# Designing a minibinder against bacterial MsrA

The target is bacterial peptide methionine sulfoxide reductase MsrA, an enzyme that repairs oxidized methionine.

Target sequence: MIKKSILAGGCFWGMEDLIRKVDGVLNTTVGYCGGQMDNPTYLEVKTGTTNHAEAIEIEYDDSTLSYADLLRFFFKIHDPTTIDRQGNDRGTQYRSAIFIINDEERKVAQEIIAEVDNSGKWGAPIVTKIEELKKFYPAEEYHQDYLEKNPGGYTCHWIRK

Starting binder, a 63-residue minibinder with two helices: LSEIQREIDELEEEMKVLEMMYVRPEHNRAPDEERNRILAKAEPVIARLYELRERKKELLKRQ

Co-folded model of the target and the binder:
Amino acid sequence: MIKKSILAGGCFWGMEDLIRKVDGVLNTTVGYCGGQMDNPTYLEVKTGTTNHAEAIEIEYDDSTLSYADLLRFFFKIHDPTTIDRQGNDRGTQYRSAIFIINDEERKVAQEIIAEVDNSGKWGAPIVTKIEELKKFYPAEEYHQDYLEKNPGGYTCHWIRK
Amino acid sequence: LSEIQREIDELEEEMKVLEMMYVRPEHNRAPDEERNRILAKAEPVIARLYELRERKKELLKRQ
């Protein structure tokens, strides 16, 4: 079955670059989610005043890639232990967050957070927020597929072991 | 209402230009000073857009 999920783990250029390559991921769209402003622009979100996260909407086939395994990959590609920050990117827009649509997703997200927390792989508690999805705002077209279009652009994401 | 929308459209186009100017320093994560200068140019445009959008909402409520 084809599903959608919205995740935030820092700069959406790097997140999209890695997530798009996962077997079972059919499409990605980068954008803004979780804040109060309607139809924000990149610079508005960059001010850090909107409470929007840089986020990625992921369309995936759950017969190939489960929601749980998507979340496990999510935790392998970003640091989930820093409040409102990813590496050198500081601000609420760079927070770690999972946007859920129902209680089933909430339960799986809680289980995977606990799994990662209990793994001992991070030297600090997992601070990822589980947020209710309200509305996802696609980012400007030049942000889509950014690192594919612009090799050598900024990223602070890599697959960890 | 049409004059408000025209000004909104003009400011939204100005924001697109500022966004494109911001791409190069973001691409390399250039020093904060360059990014801050572009943000400083964007701040009054953002504030004016907010004001105009609020005025538009008020006018539409009276219809």

The target's site centered on the stretch from T41 to T47, together with W13, Y142, Y146 and the loop around G153. At the start, the binder's first helix lay against L43 and the aromatic residues, while its second met E44 and K46.

Every structure and binding outcome here was computed, and none was measured. Each mutant was built on the current lead, the best design up to that point, and every swap names a binder residue.

## Mutant 1

With K57R, predicted binding stayed about the same. Neither lysine nor arginine made steady target contact from this spot on helix 2, and the charge was conserved. Binder E19 lost a hydrogen bond to target Y142 at no evident cost. The swap was not kept.

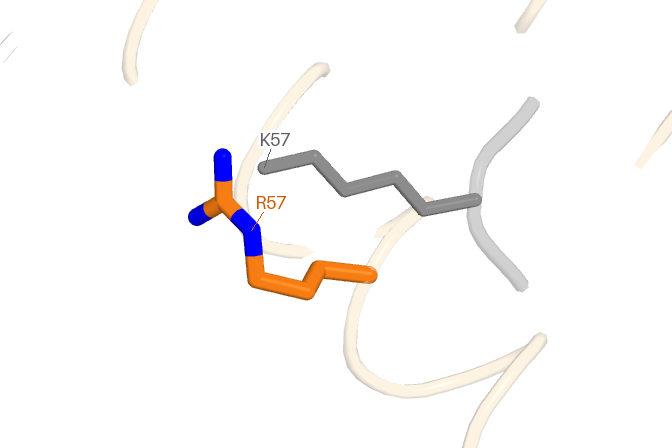
K57R, with no target residue near enough to draw; close-ups show old side chains in gray, new ones in orange and target residues in blue. Only one of the repeated predictions is pictured each time, with dashes for its possible hydrogen bonds; a bond that most other predictions lack is treated as absent in the text.

## Mutant 2

The swap R35L was predicted to strengthen binding. On helix 2, the arginine had sat near target K46, positive beside positive. Leucine made no steady contact, so the benefit probably came from removing repulsion. Binder R29 also left the vicinity of that lysine, and binder V23 gained packing against target W13, Y42 and Y146, though binder E19 lost some hydrogen bonding. This became the current lead.

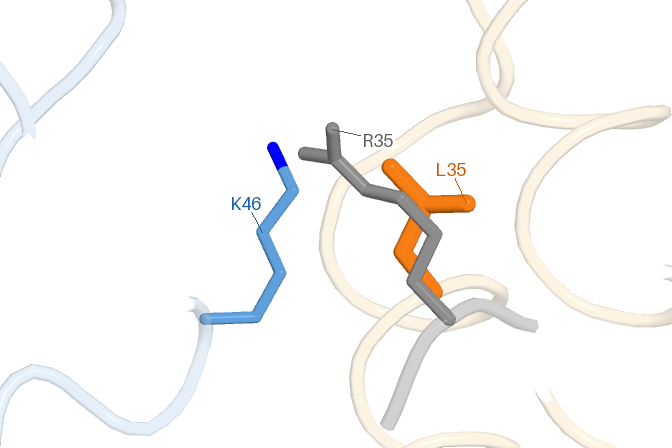
R35L beside target K46.

## Mutant 3

Introducing I46M and E54R, both on helix 2, brought a decline in predicted binding. The isoleucine had rested against target E44, while the glutamate had no steady partner. The mutant could not be placed reliably on the target, leaving the cause unclear, and was dropped.

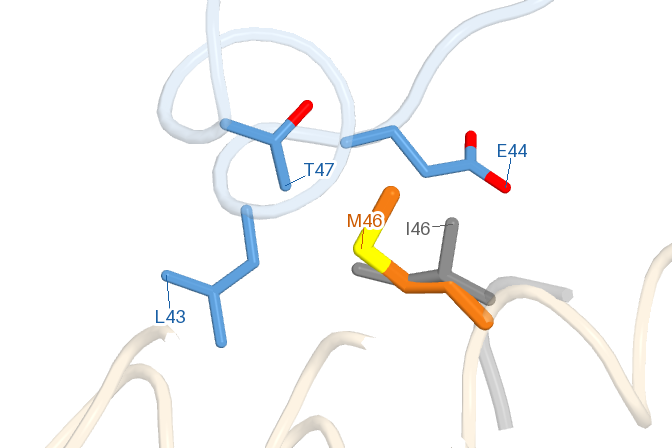
I46M with target L43, E44 and T47.

## Mutant 4

Against the current lead, the mutant carrying L18I, M20A, H27I and Y50I ranked far lower for predicted binding. Binder H27, on helix 1, had hydrogen-bonded to target Y146 and nestled against N150 and G153; isoleucine's side chain cannot form that bond. Binder M20 had leaned on target Y142, whereas the other replaced residues made little or no contact. Those losses are plausible causes, but no dependable pose emerged. The swaps were discarded.

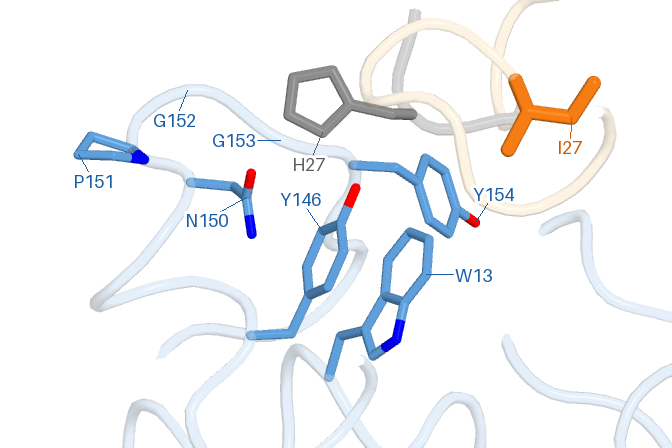
H27I, laid onto the earlier pose, near target W13, Y146, N150, G153 and Y154.

## Mutant 5

With V17A, Y22F, A30S and P44K, predicted binding deteriorated. Only binder Y22, on helix 1, had been in steady contact, lying across target Y42, L43 and K46. Phenylalanine keeps the ring but lacks the hydroxyl. With the pose uncertain and several swaps made together, none could be blamed, and the current lead stood.

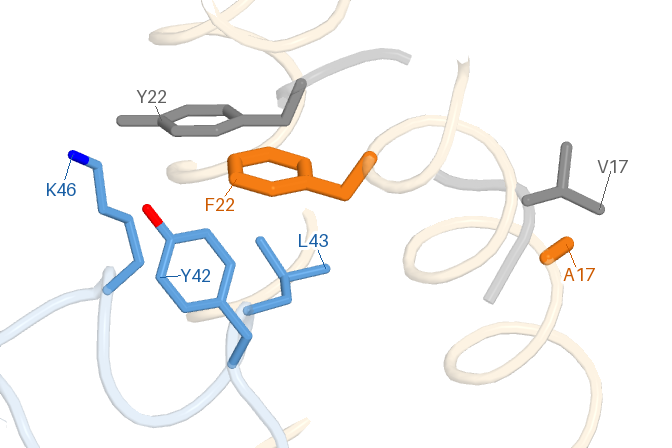
Y22F and V17A, with target Y42, L43 and K46.

## Mutant 6

The swap E43I was predicted to weaken binding. This helix 2 glutamate had only grazed target T47. Isoleucine could in principle suit a threonine's methyl group, but the model found no convincing placement, so contacts did not explain the result. It was not adopted.

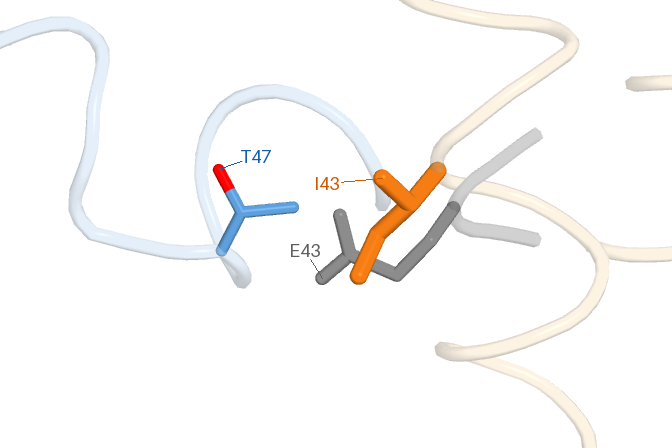
E43I beside target T47.

## Mutant 7

Introducing I46M by itself lowered predicted binding. The longer, flexible methionine kept the contact with target E44 and reached T47, while binder A42 settled against target L43. On helix 1, however, binder E19 and M20 lost contacts with target Y142, and binder V23 with target Y146. Those losses may have outweighed the gains. The current lead stayed.

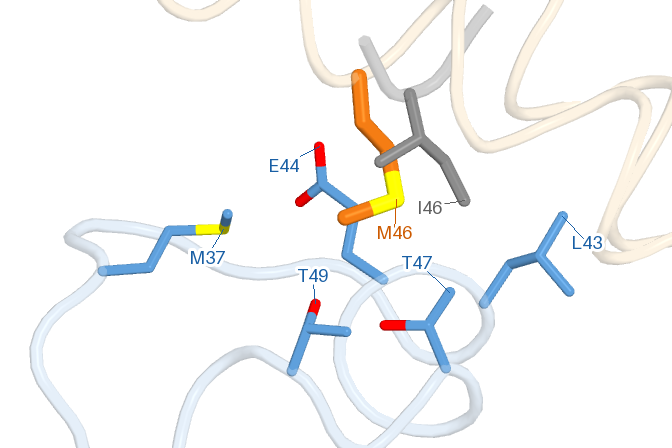
I46M among target M37, L43, E44, T47 and T49.

## Mutant 8

Compared with the current lead, the mutant carrying E43I, V45I, I46M and K61A ranked higher for predicted binding. Binder I43 now packed against target T47, binder M46 against target E44 and T47, and binder A42 against target L43. Binder positions 45 and 61 made no steady contact, and helix 1 gave up some contacts with target Y42 and Y142.

E43I and I46M had each been unfavorable alone. Roughly a helical turn apart, they may have formed a shared nonpolar patch over the threonine, although the accompanying swaps could also have mattered. The whole set was carried forward.

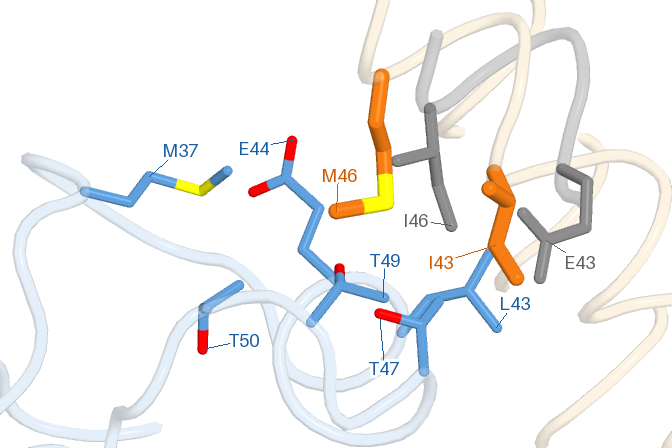
I46M and E43I with target L43, E44, T47 and their neighbors.

## Mutant 9

With E19I, E26A, I38T and R53K, predicted binding deteriorated sharply. Binder E26, on helix 1, had hydrogen-bonded to target Y42 and formed a salt bridge with K46, neither of which alanine can do. Binder E19 had lain against target L43, while the other positions contributed little contact. Losing the glutamates was a likely cause, though no trustworthy pose confirmed it. The mutant was set aside.

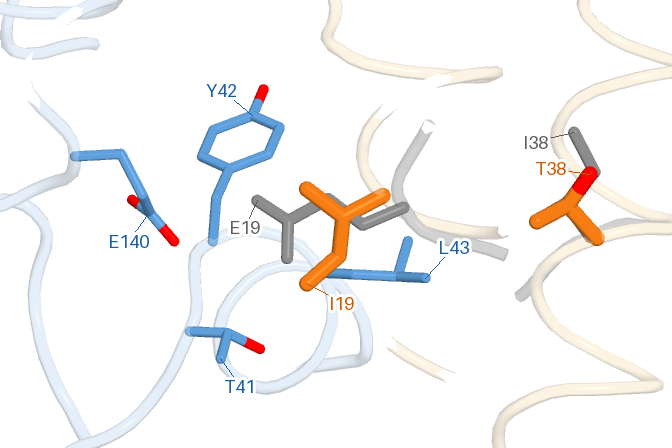
E19I and I38T, with target T41, Y42, L43 and E140.

## Mutant 10

The swaps E14R and P25A were predicted to strengthen binding. Neither helix 1 position steadily touched the target, before or after. Binder E19, however, gained hydrogen bonds to the backbone of target Y42 and L43. Proline disrupts helices and alanine favors them, so a better-formed helix is one possible reason, though the swaps were not tested separately. This became the current lead.

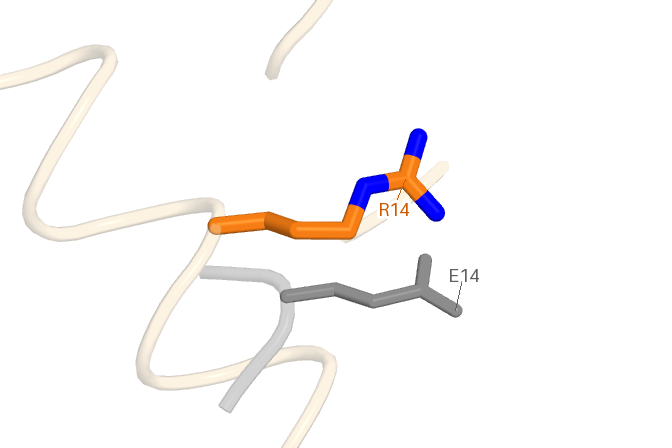
E14R, with no target residue close enough to show.

## Mutant 11

Introducing E26F, L39D, M46V and R53E brought a steep decline in predicted binding, with no reliable pose. Phenylalanine could not keep binder E26's polar bonds to target Y42 and K46. On helix 2, aspartate put charge where leucine had covered target K46 and T47, and valine shortened the methionine's reach. R53E turned a salt-bridge partner of target E44 into a like charge. Any of these could have hurt, and none was kept.

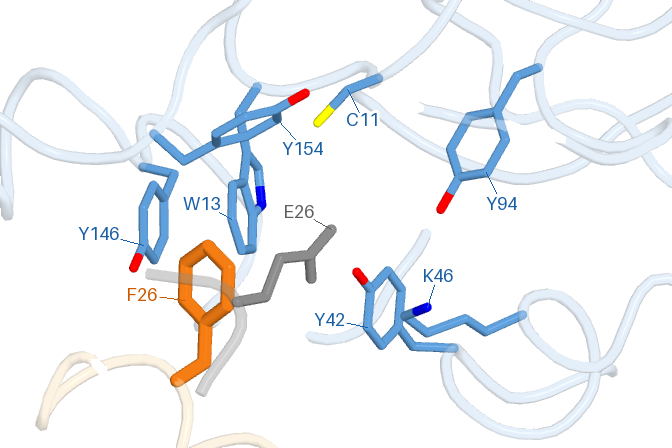
E26F among target W13, Y42, K46 and nearby residues.

## Mutant 12

Measured against the current lead's prediction, A42V ranked far lower for binding. The helix 2 alanine had fitted against target L43. Valine kept that contact and added T47, but binder M15 lost its packing on target L43, and binder E19 its hydrogen bonds to the target backbone. The branched side chain probably wedged a tight junction apart. Alanine was retained.

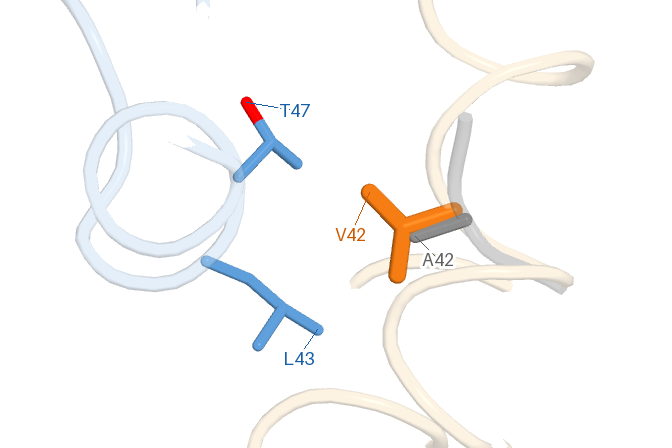
A42V against target L43 and T47.

## Mutant 13

With S2A, predicted binding was essentially unchanged. This position at the start of helix 1 had no steady target contact as either serine or alanine. The current lead stood.

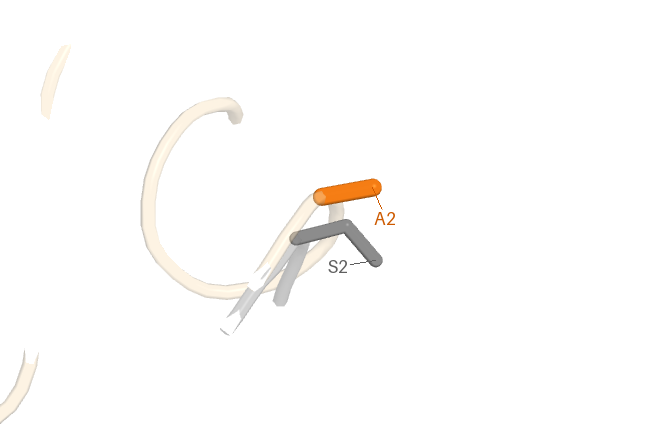
S2A, with no target residue within drawing range.

## Mutant 14

The swaps D9N and E33S were roughly neutral for predicted binding. Each removed a negative charge, from helix 1 and helix 2 respectively, but neither position engaged the target before or after. They were not carried forward.

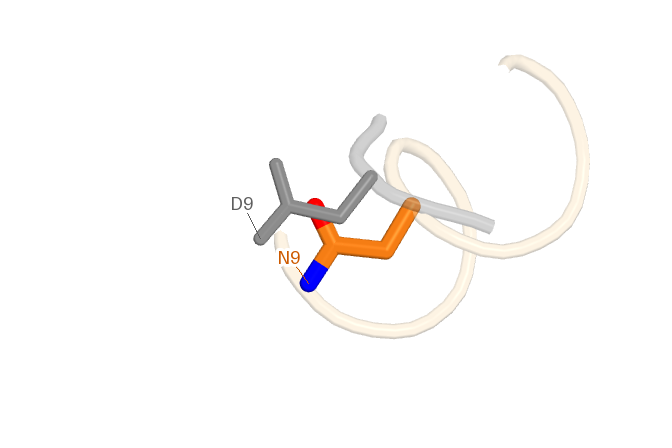
D9N, with no target residue near enough to appear.

## Mutant 15

Introducing E26D and H27M on helix 1 reduced predicted binding. The shorter aspartate still hydrogen-bonded to target Y42 but lost the K46 salt bridge and W13 packing, suggesting that reach mattered as well as charge. Methionine touched target Y142 but gave up histidine's hold on Y146 and the neighboring loop. The two effects could not be separated, and both swaps were dropped.

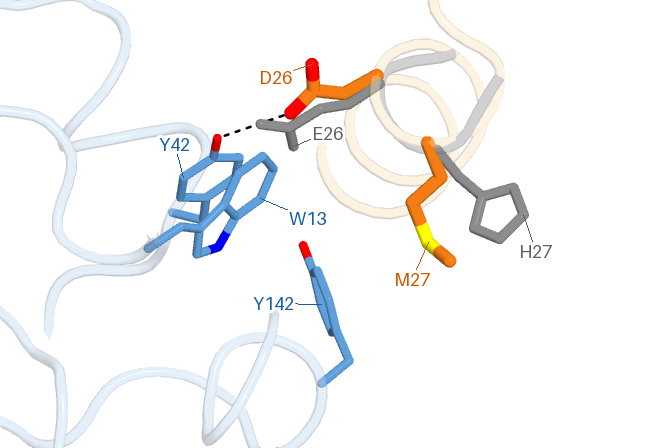
H27M and E26D with target W13, Y42 and Y142, the old binder laid onto the new pose.

## Mutant 16

Compared with the current lead, the mutant carrying E13A and N36D ranked higher for predicted binding. Neither position, on helix 1 and helix 2 respectively, made steady target contact. Binder E19 traded its contacts with target Y42 for a hydrogen bond to T41. Binder E26 regained packing on target Y42, while binder M15 left target L43. These mixed shifts offered no clear explanation. This became the current lead.

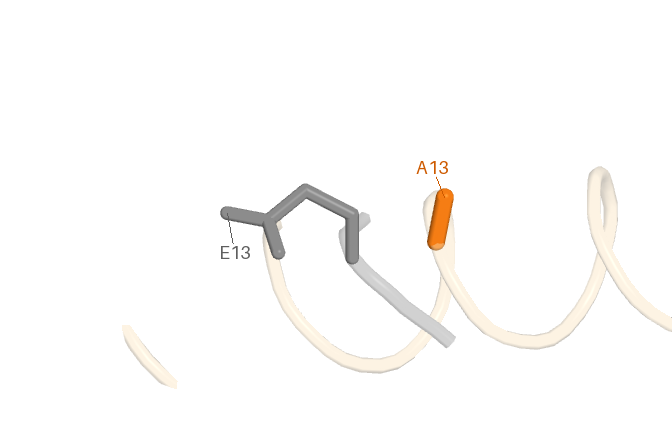
E13A, with no target residue close enough to draw.

## Mutant 17

With E19D and A42S, predicted binding deteriorated. Aspartate hydrogen-bonded to target Y142 in place of T41 and the L43 backbone, and remained near the negative E140. The polar serine only brushed target L43, and binder I43 lost contact with target T47. Shorter reach and looser packing may both have contributed. Neither swap was kept.

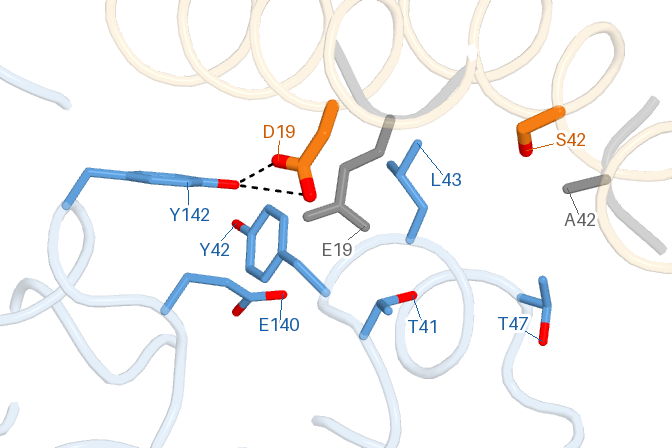
E19D and A42S with target T41, Y42, L43, T47, E140 and Y142.

## Mutant 18

The swaps E26W, L39W, I43N and M46K were predicted to weaken binding greatly. Tryptophans replaced the glutamate that had paired with target K46 and the leucine that had packed against it. Polar side chains replaced binder I43 and M46 over target T47. Crowding and lost nonpolar contact were plausible causes, but the pose was too uncertain to tell. The mutant was discarded.

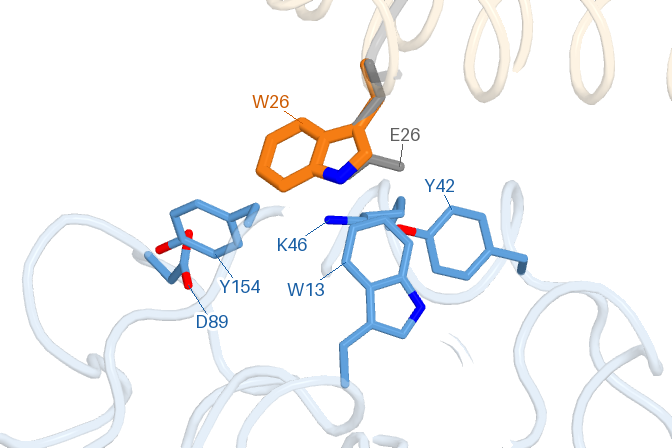
E26W, laid onto the earlier pose, with target W13, Y42, K46, D89 and Y154.

## Mutant 19

Introducing E19R, Y22L, E26L and I38L brought a large decline in predicted binding. Binder R19 formed a salt bridge with target E44 but lacked the hydrogen bond to the L43 backbone. Binder L22 and L26 still packed on target Y42, yet neither engaged K46, and the hydrogen bond to Y42 vanished. Binder position 38 lost its slight contact. The new salt bridge apparently could not compensate, and the swaps were dropped.

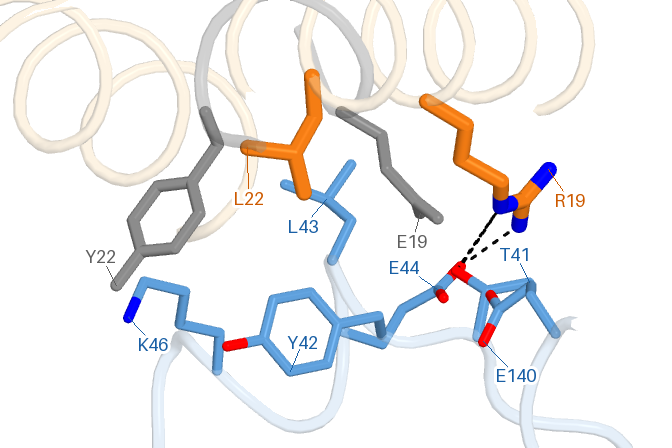
E19R and Y22L with target T41, Y42, L43, E44, K46 and E140.

## What this target wants

The best design was mutant 16, carrying E13A, E14R, P25A, R35L, N36D, E43I, V45I, I46M and K61A. Its predicted binding was far better than the starting design's, with a confidently modelled interface.

Final sequence: LSEIQREIDELEARMKVLEMMYVRAEHNRAPDEELDRILAKAIPIMARLYELRERKKELLARQ

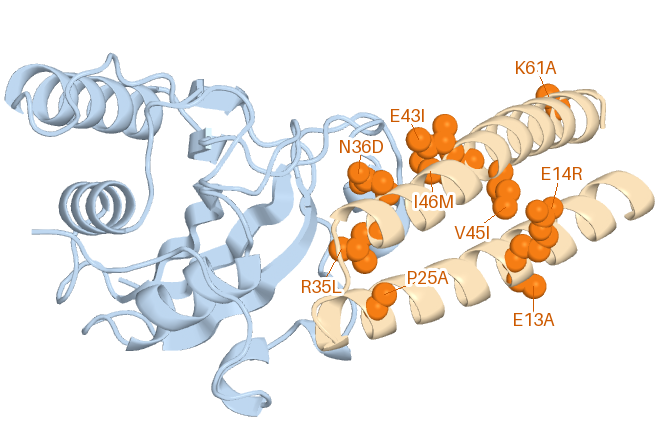
The final complex, with the target in pale blue, the binder in pale orange and side chains that differ from the start as orange spheres.

On helix 1, the predictions favored full-length glutamates: binder E19 to hydrogen-bond with target T41 and the L43 backbone, and binder E26 to bridge target Y42 and K46. They also favored keeping binder Y22 and V23 packed around target Y42, and binder H27 hydrogen-bonded to target Y146. This evidence came from combined swaps, so individual contributions remain uncertain.

On helix 2, they favored a small alanine at binder position 42 against target L43, and nonpolar L39, I43 and M46 around target T47, with the last two introduced together. They argued against extra bulk at binder position 42, a positive charge at binder position 35 near target K46, and shortening the interface glutamates or making them hydrophobic.